# Shaping a minibinder for a peptidase C51 domain

The starting design was a 63-residue minibinder with three helices and a strand near its C-terminus, and it had no reliably predicted position on its target. That target was the peptidase C51 domain of the bifunctional glutathionylspermidine synthetase/amidase from Shigella flexneri.

Target sequence: DPQEYEDDAVFRSYIDDEYMGHKWQCVEFARRFLFLNYGVVFTDVGMAWEIFSLRFLREVVNDNILPLQAFPNGSPRAPVAGALLIWDKGGEFKDTGHVAIITQLHGNKVRIAEQNVIHSPLPQGQQWTRELEMVVENGCYTL

Starting design: QLSPEEQALRAVYEENRERLRRDPQAADLPPLADDEDWVRRARSGDLPPGANPRLFILRPVFQ

A model of the two together, with the target as the first chain:
């Protein structure tokens, strides 16, 4: 809905009085996905790449704090469903970076859900936006 | 940029990191975050061939 992002107050998204972010942005989508699927949110950030500096999620119902474990691409730690993928600023994401949620792993494929990358409707019934190749070599996981 | 409540809970996180250093078998704690490496590794090119140096992972630790 392009008209909604012309007014900052109109573009703010809330669920049950929890602020999600600006509608249609990748950060809002990621926070909303975590809220709806895991009952957790992360705090506000200016740009998507800043999310990598966060180390906590908040469980909305009870205000419990959950740790976020950070690791680089190519580490010996396997990606899992529910994890955030963060793209640093630069390249195709310029000043903002990007964020997506890992939704599924299928062998060497990692499915993600995101907003503000694919601007057309997904195939009917599809719950992910892209599928990334994962290479497992020498005990390390590279996307 | 951290809220006051996040700052307080960061202290809990740091204490848990210290507990894991003393007792690596404390299974009720999440693995230590290695967040200081992401920029250094990317800038040094210390990544597997073909790896996107701008891509990082944040894993929630659900209990």
């Amino acid at each position: 809905d392009p008209q909604e992002y012309e007014d900052d107050a109109v573009f703010r998204s809330y669920i049950d009085d929890e602020y999600m972010g600006h509608k249609w942005q990748c950060v809002e989508f990621a926070r909303r996905f975590l809220f709806l699927n895991y009952g957790v949110v992360f705090t506000d950030v200016g740009m998507a790449w800043e999310i990598f500096s966060l180390r906590f999620l908040r469980e909305v119902v009870n205000d419990n704090i959950l740790p976020l474990q950070a690791f680089p691409n190519g580490s010996p730690r396997a990606p899992v469903a529910g994890a955030l993928l963060i793209w640093d600023k630069g390249g195709e994401f310029k000043d903002t970076g990007h964020v997506a949620i890992i939704t599924q792993l299928h062998g060497n494929k990692v499915r993600i859900a995101e907003q503000n990358v694919i601007h057309s409707p997904l195939p009917q019934g599809q719950q992910w936006t892209r599928e990334l190749e994962m290479v497992v070599e020498n005990g390390c996981y590279t996307l | 940029q951290l809220s006051p409540e996040e700052q307080a809970l960061r202290a809990v996180y740091e204490e848990n990191r210290e507990r894991l250093r003393r007792d690596p078998q404390a299974a009720d704690l999440p693995p230590l975050a290695d967040d200081e490496d992401w920029v250094r590794r990317a800038r040094s090119g210390d990544l597997p061939p073909g790896a996107n140096p701008r891509l990082f992972i944040l894993r929630p630790v659900f209990q």

All structures, and the effect of every mutation, were inferred from computer predictions rather than measured. Each variant was made from the best design so far and compared with it.

## The binder's strand and third helix

Variant 1 changed proline 30 to tyrosine, alanine 33 to isoleucine, phenylalanine 56 to valine and valine 61 to histidine. It performed just as poorly in silico as the start, which was retained. Neither design docked convincingly enough for contacts to be compared.

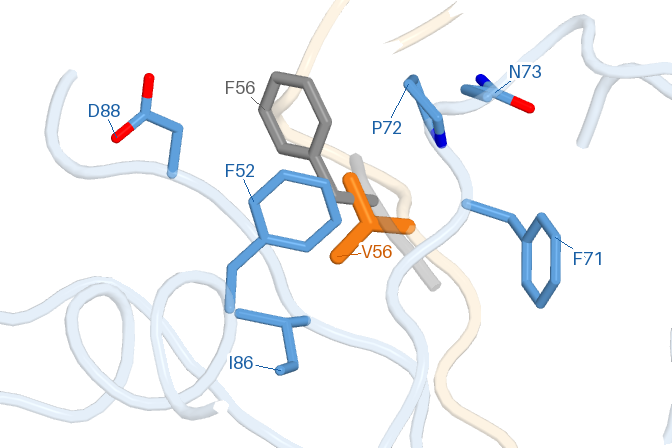
Phenylalanine 56 (gray) to valine (orange), with target residues including Phe52, Pro72 and Ile86 in blue. Dashes in these pictures mark polar contacts in a single prediction; the text follows the consensus of the predictions, so the two can differ.

Variant 2 changed valine 39 to isoleucine in the third helix and proline 60 to isoleucine in the strand. Predicted affinity was far higher, and both mutations were carried forward. The binder now had a defined position, with its Ile39 against target Phe52, Ala70, Phe71 and Pro72, and its Ile60 against target Leu57 and Leu68. Isoleucine suits such hydrophobic patches, and removing proline may have let the strand pair more regularly, though neither mutation was tested alone.

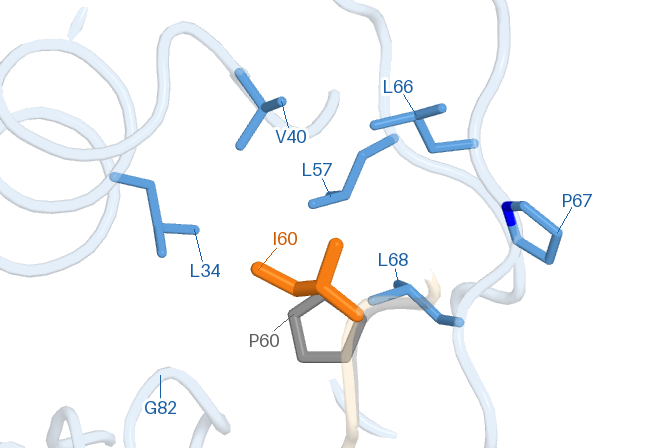
Proline 60 to isoleucine, with target Leu57, Leu66, Pro67 and Leu68.

Variant 3 combined leucine 20 to isoleucine, leucine 29 to glutamate, proline 30 to aspartate and leucine 55 to tryptophan. Computed binding fell sharply, and the binder's placement became uncertain. Binder Leu20 had touched target Tyr38, while Leu29 and Pro30 had rested against target Arg77. Binder Leu55 had nestled among target Leu85, Trp87 and Leu143, where tryptophan may have been too bulky.

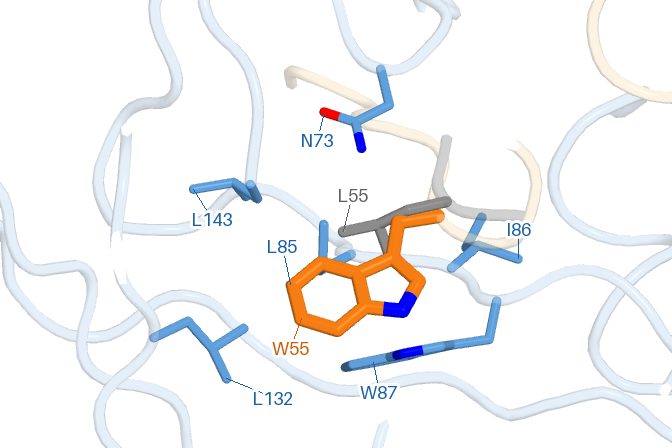
Leucine 55 to tryptophan, with target Asn73, Leu85, Trp87 and Leu143.

## The face of the first helix

In variant 4, valine 12 went to alanine, asparagine 16 to phenylalanine, glutamine 25 to aspartate and aspartate 37 to glutamate. The modelled interaction was probably weaker, so variant 2 stayed. Binder Asn16 had hydrogen-bonded to the backbone of target Asn37, which a phenylalanine side chain cannot do. The new ring lay against target Phe56 and Pro67, and binder Tyr13 also switched partners, suggesting a displaced helix. Binder positions 12 and 25 lost their contacts, while 37 had no stable partner either way.

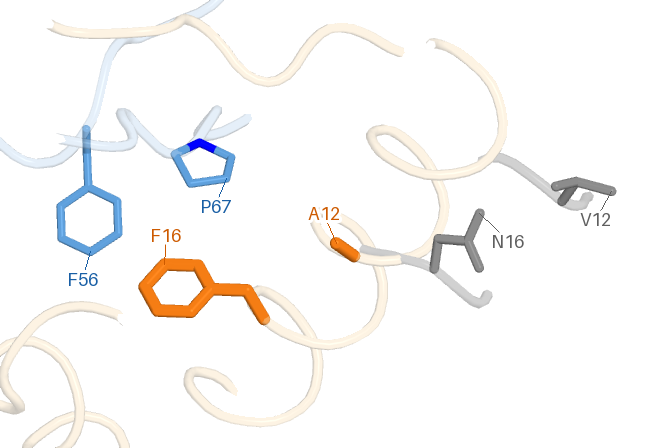
Asparagine 16 to phenylalanine and valine 12 to alanine, with target Phe56 and Pro67 and the old binder overlaid on the new pose.

## The strand and its surroundings

Variant 5 changed aspartate 35 to glutamate, arginine 43 to tyrosine, leucine 47 to threonine and arginine 54 to leucine. It was predicted to bind far worse and had no dependable binding mode. Binder Asp35 had formed a salt bridge with target Arg77, and binder Arg54 had hydrogen-bonded to the backbone of target Asp88 and Lys89. Disturbing these polar contacts may have mattered most, since the other two positions had only grazed the target.

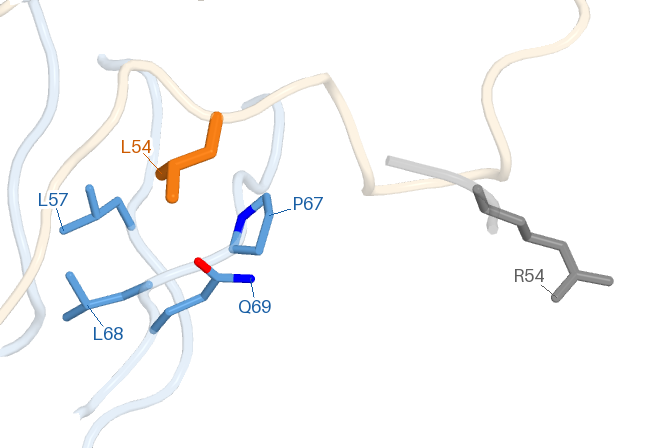
Arginine 54 to leucine, with target Leu57, Pro67, Leu68 and Gln69 and the old binder overlaid on the new pose.

Variant 6 carried alanine 26 to tyrosine, proline 30 to glutamate, leucine 55 to tryptophan and phenylalanine 56 to leucine. It underperformed badly in silico and could not be placed reliably. Binder Phe56 had lain against target Phe52 and Pro72 while its backbone paired with target Ile86. Leucine lacks the flat face that suits those rings, although Trp55 was again a suspect.

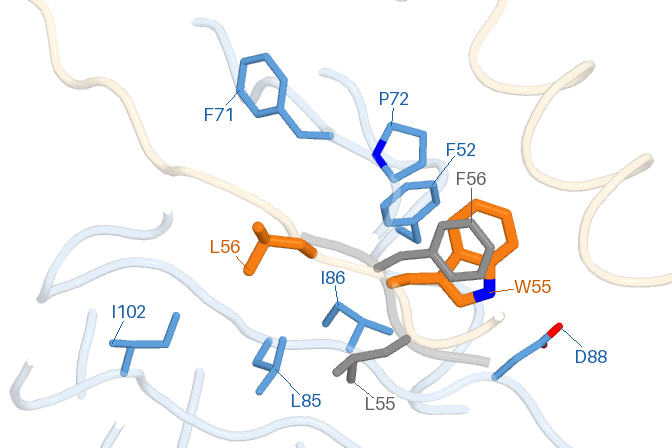
Phenylalanine 56 to leucine and leucine 55 to tryptophan, with target Phe52, Pro72, Leu85 and Ile86.

Variant 7 changed glutamate 15 to glutamine, alanine 26 to glycine, isoleucine 39 to leucine and isoleucine 60 to proline. Predicted affinity was far lower, and the defined position vanished. Both isoleucines that had accompanied docking were gone, which fitted a role for their hydrophobic contacts, but the flexible glycine could also have contributed.

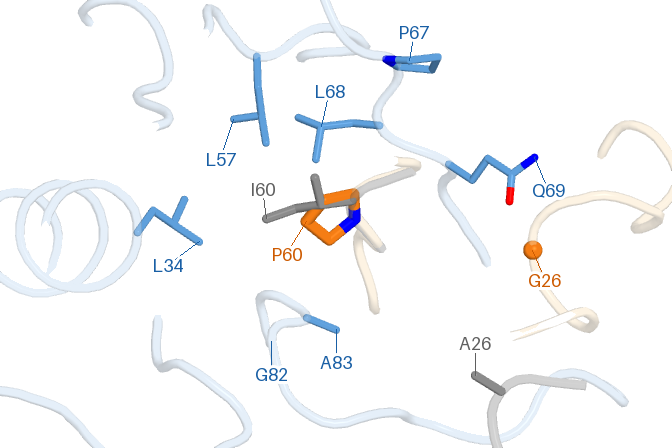
Isoleucine 60 to proline and alanine 26 to glycine, with target Leu57, Pro67, Leu68 and Gln69.

Variant 8, still built on variant 2, changed glutamate 5 to alanine, valine 12 to alanine, asparagine 52 to aspartate and leucine 58 to methionine. Computed binding went up, and all four were kept. Binder Met58 preserved leucine's contacts with target Ile51, Phe52, Leu68, Ala70 and Leu84, and also reached Leu54 and Ile86, suggesting that a longer, flexible chain filled this pocket better. Binder Asp52 added a hydrogen bond to target Trp87, so either could have helped. The alanines made no lasting contact.

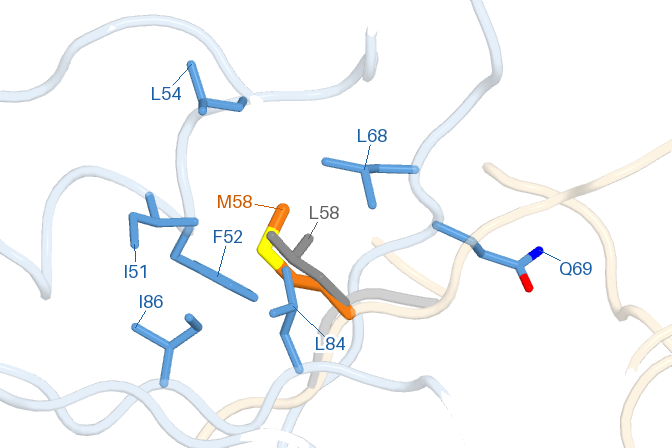
Leucine 58 to methionine, with target Ile51, Phe52, Leu54, Leu68, Leu84 and Ile86.

Variant 9 combined glutamine 25 to glutamate, leucine 55 to tyrosine, phenylalanine 56 to methionine and arginine 59 to methionine. The modelled interaction became far weaker than that of variant 8, with no trustworthy placement. A large ring at binder position 55 and a missing ring at 56 were again plausible causes. Methionine also could not be expected to replace the side-chain hydrogen bonding of binder Arg59, which had engaged target Gln69.

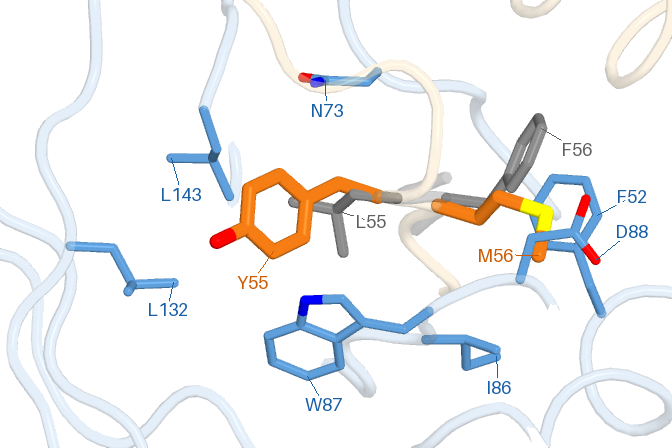
Phenylalanine 56 to methionine and leucine 55 to tyrosine, with target Phe52, Asn73, Trp87 and Leu143.

## The first and second helices

Variant 10 changed tyrosine 13 to lysine and aspartate 37 to glutamate. It was predicted to bind far worse and was dropped. Binder Tyr13 had rested on target Tyr38 and Gly39, whereas lysine only brushed target Glu59 and Asn62. Binder Arg17 also lost its salt bridge to Glu59, and new contacts near the binder's N-terminus apparently did not compensate. Position 37 remained without a stable partner.

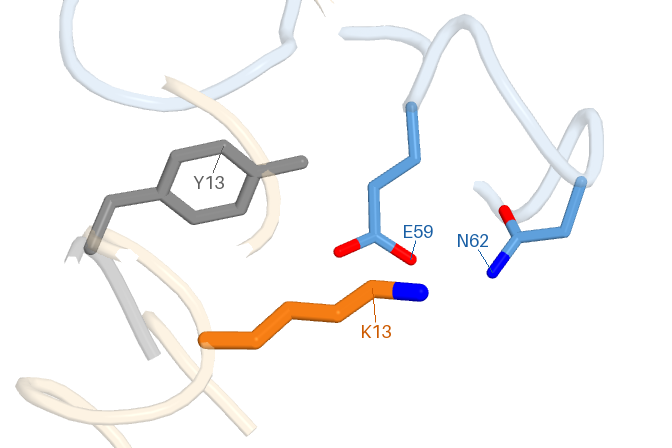
Tyrosine 13 to lysine, with target Glu59 and Asn62 and the old binder overlaid on the new pose.

Variant 11 paired glutamate 15 to glutamine with alanine 26 to glycine. Computed binding dropped steeply, leaving variant 8 in place. Direct contacts explained little, as only a faint touch between binder Ala26 and target Val80 was lost at these positions. Glycine may have loosened the second helix and shifted the first, where binder Asn16, Arg17 and Leu20 lost contacts with target Tyr38.

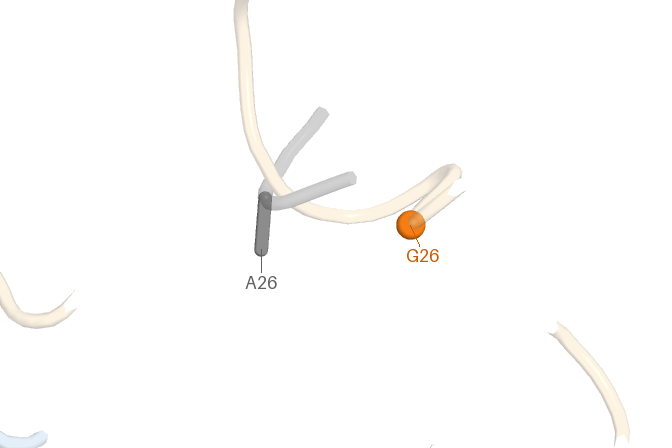
Alanine 26 to glycine, with the old binder overlaid on the new pose and no target residue near enough to draw.

Variant 12 changed tyrosine 13 to lysine, glutamate 15 to glutamine, glutamine 25 to aspartate and leucine 32 to serine. It outperformed variant 8 in silico and became the best design so far. This time binder Lys13 formed a salt bridge with target Glu59, taking over from binder Arg17. Binder Ala5 met target Phe35, and binder Ala8 met target Asn37 and Tyr38. The new Gln15 and Asp25 had no persistent partners, and Ser32 only skimmed target Arg77. Three of these mutations had appeared in rejected variants, so their effects probably depended on the accompanying changes, or had been masked by them.

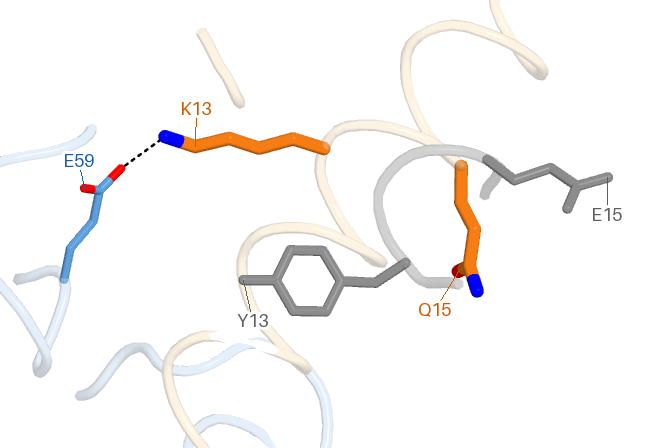
Tyrosine 13 to lysine and glutamate 15 to glutamine, with target Glu59 and the old binder overlaid on the new pose.

## The third helix and adjoining loop

Variant 13 changed arginine 22 to alanine, glutamate 36 to aspartate, arginine 43 to leucine and serine 44 to arginine. Predicted affinity was much lower. Salt bridges from binder Glu36 to target Arg55 and from binder Arg43 to target Asp88 disappeared, plausibly because aspartate was too short and leucine uncharged. The new Arg44 supplied no replacement, and position 22 stayed out of contact.

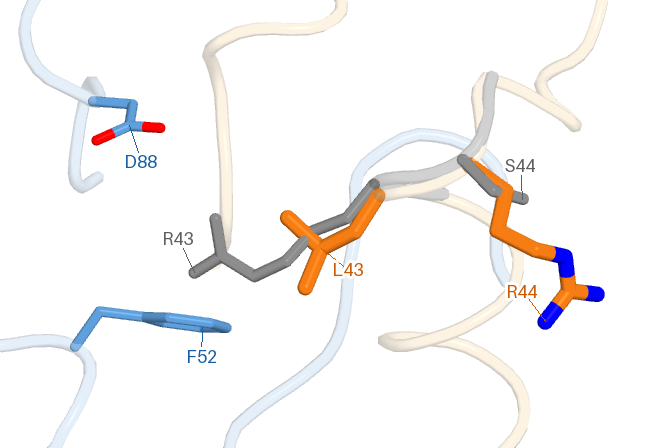
Arginine 43 to leucine and serine 44 to arginine, with target Phe52 and Asp88.

Variant 14 changed arginine 19 to methionine and leucine 47 to phenylalanine. The modelled interaction weakened greatly. Binder Phe47 made fuller contact with target Asn73, but binder Asp35 and Glu36 lost their salt bridges to target Arg77 and Arg55. The larger ring may have nudged the third helix, although an indirect effect of Met19, which had no stable target contact, could not be excluded.

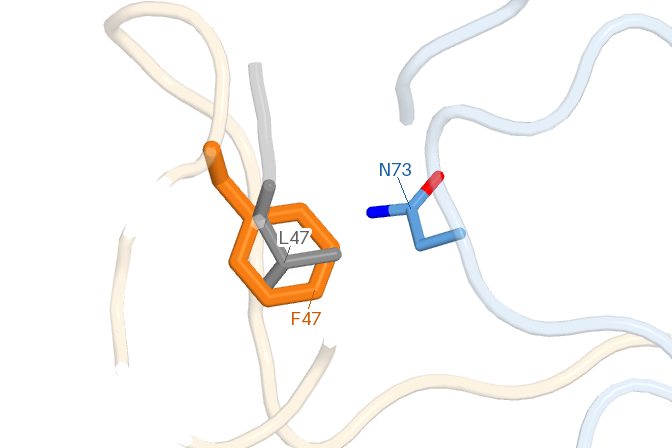
Leucine 47 to phenylalanine, with target Asn73.

## The whole interface

Variant 12 was the best design overall, carrying the mutations of variants 2, 8 and 12. It was predicted to bind far better than the start, and its interface was modelled with moderate confidence.

Final design: QLSPAEQALRAAKEQNRERLRRDPDAADLPPSADDEDWIRRARSGDLPPGADPRLFIMRIVFQ

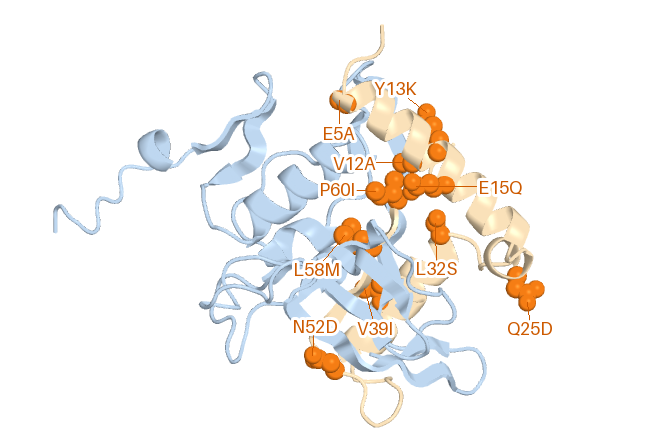
The final complex, with the target pale blue, the binder pale orange and side chains that differ from the start as orange spheres.

The predictions favored a binder strand, around positions 55 to 60, whose backbone paired with target Gln69, Phe71 and Asn73 on one side and Leu84 and Ile86 on the other. Its preferred side chains were hydrophobic: leucine at 55, an aromatic ring at 56, flexible methionine at 58 and isoleucine at 60, supported by binder Ile39 against target Phe52 and Pro72.

Around that core they favored complementary charges, with binder Lys13, Asp35, Glu36 and Arg43 facing target Glu59, Arg77, Arg55 and Asp88, respectively. Because mutations always came in groups, the cautions are inferences. The predictions argued against large aromatics at binder positions 16, 47 and 55, loss of the ring at 56, proline at 60, glycine at 26, and shortening or neutralizing the salt-bridging side chains of the third helix.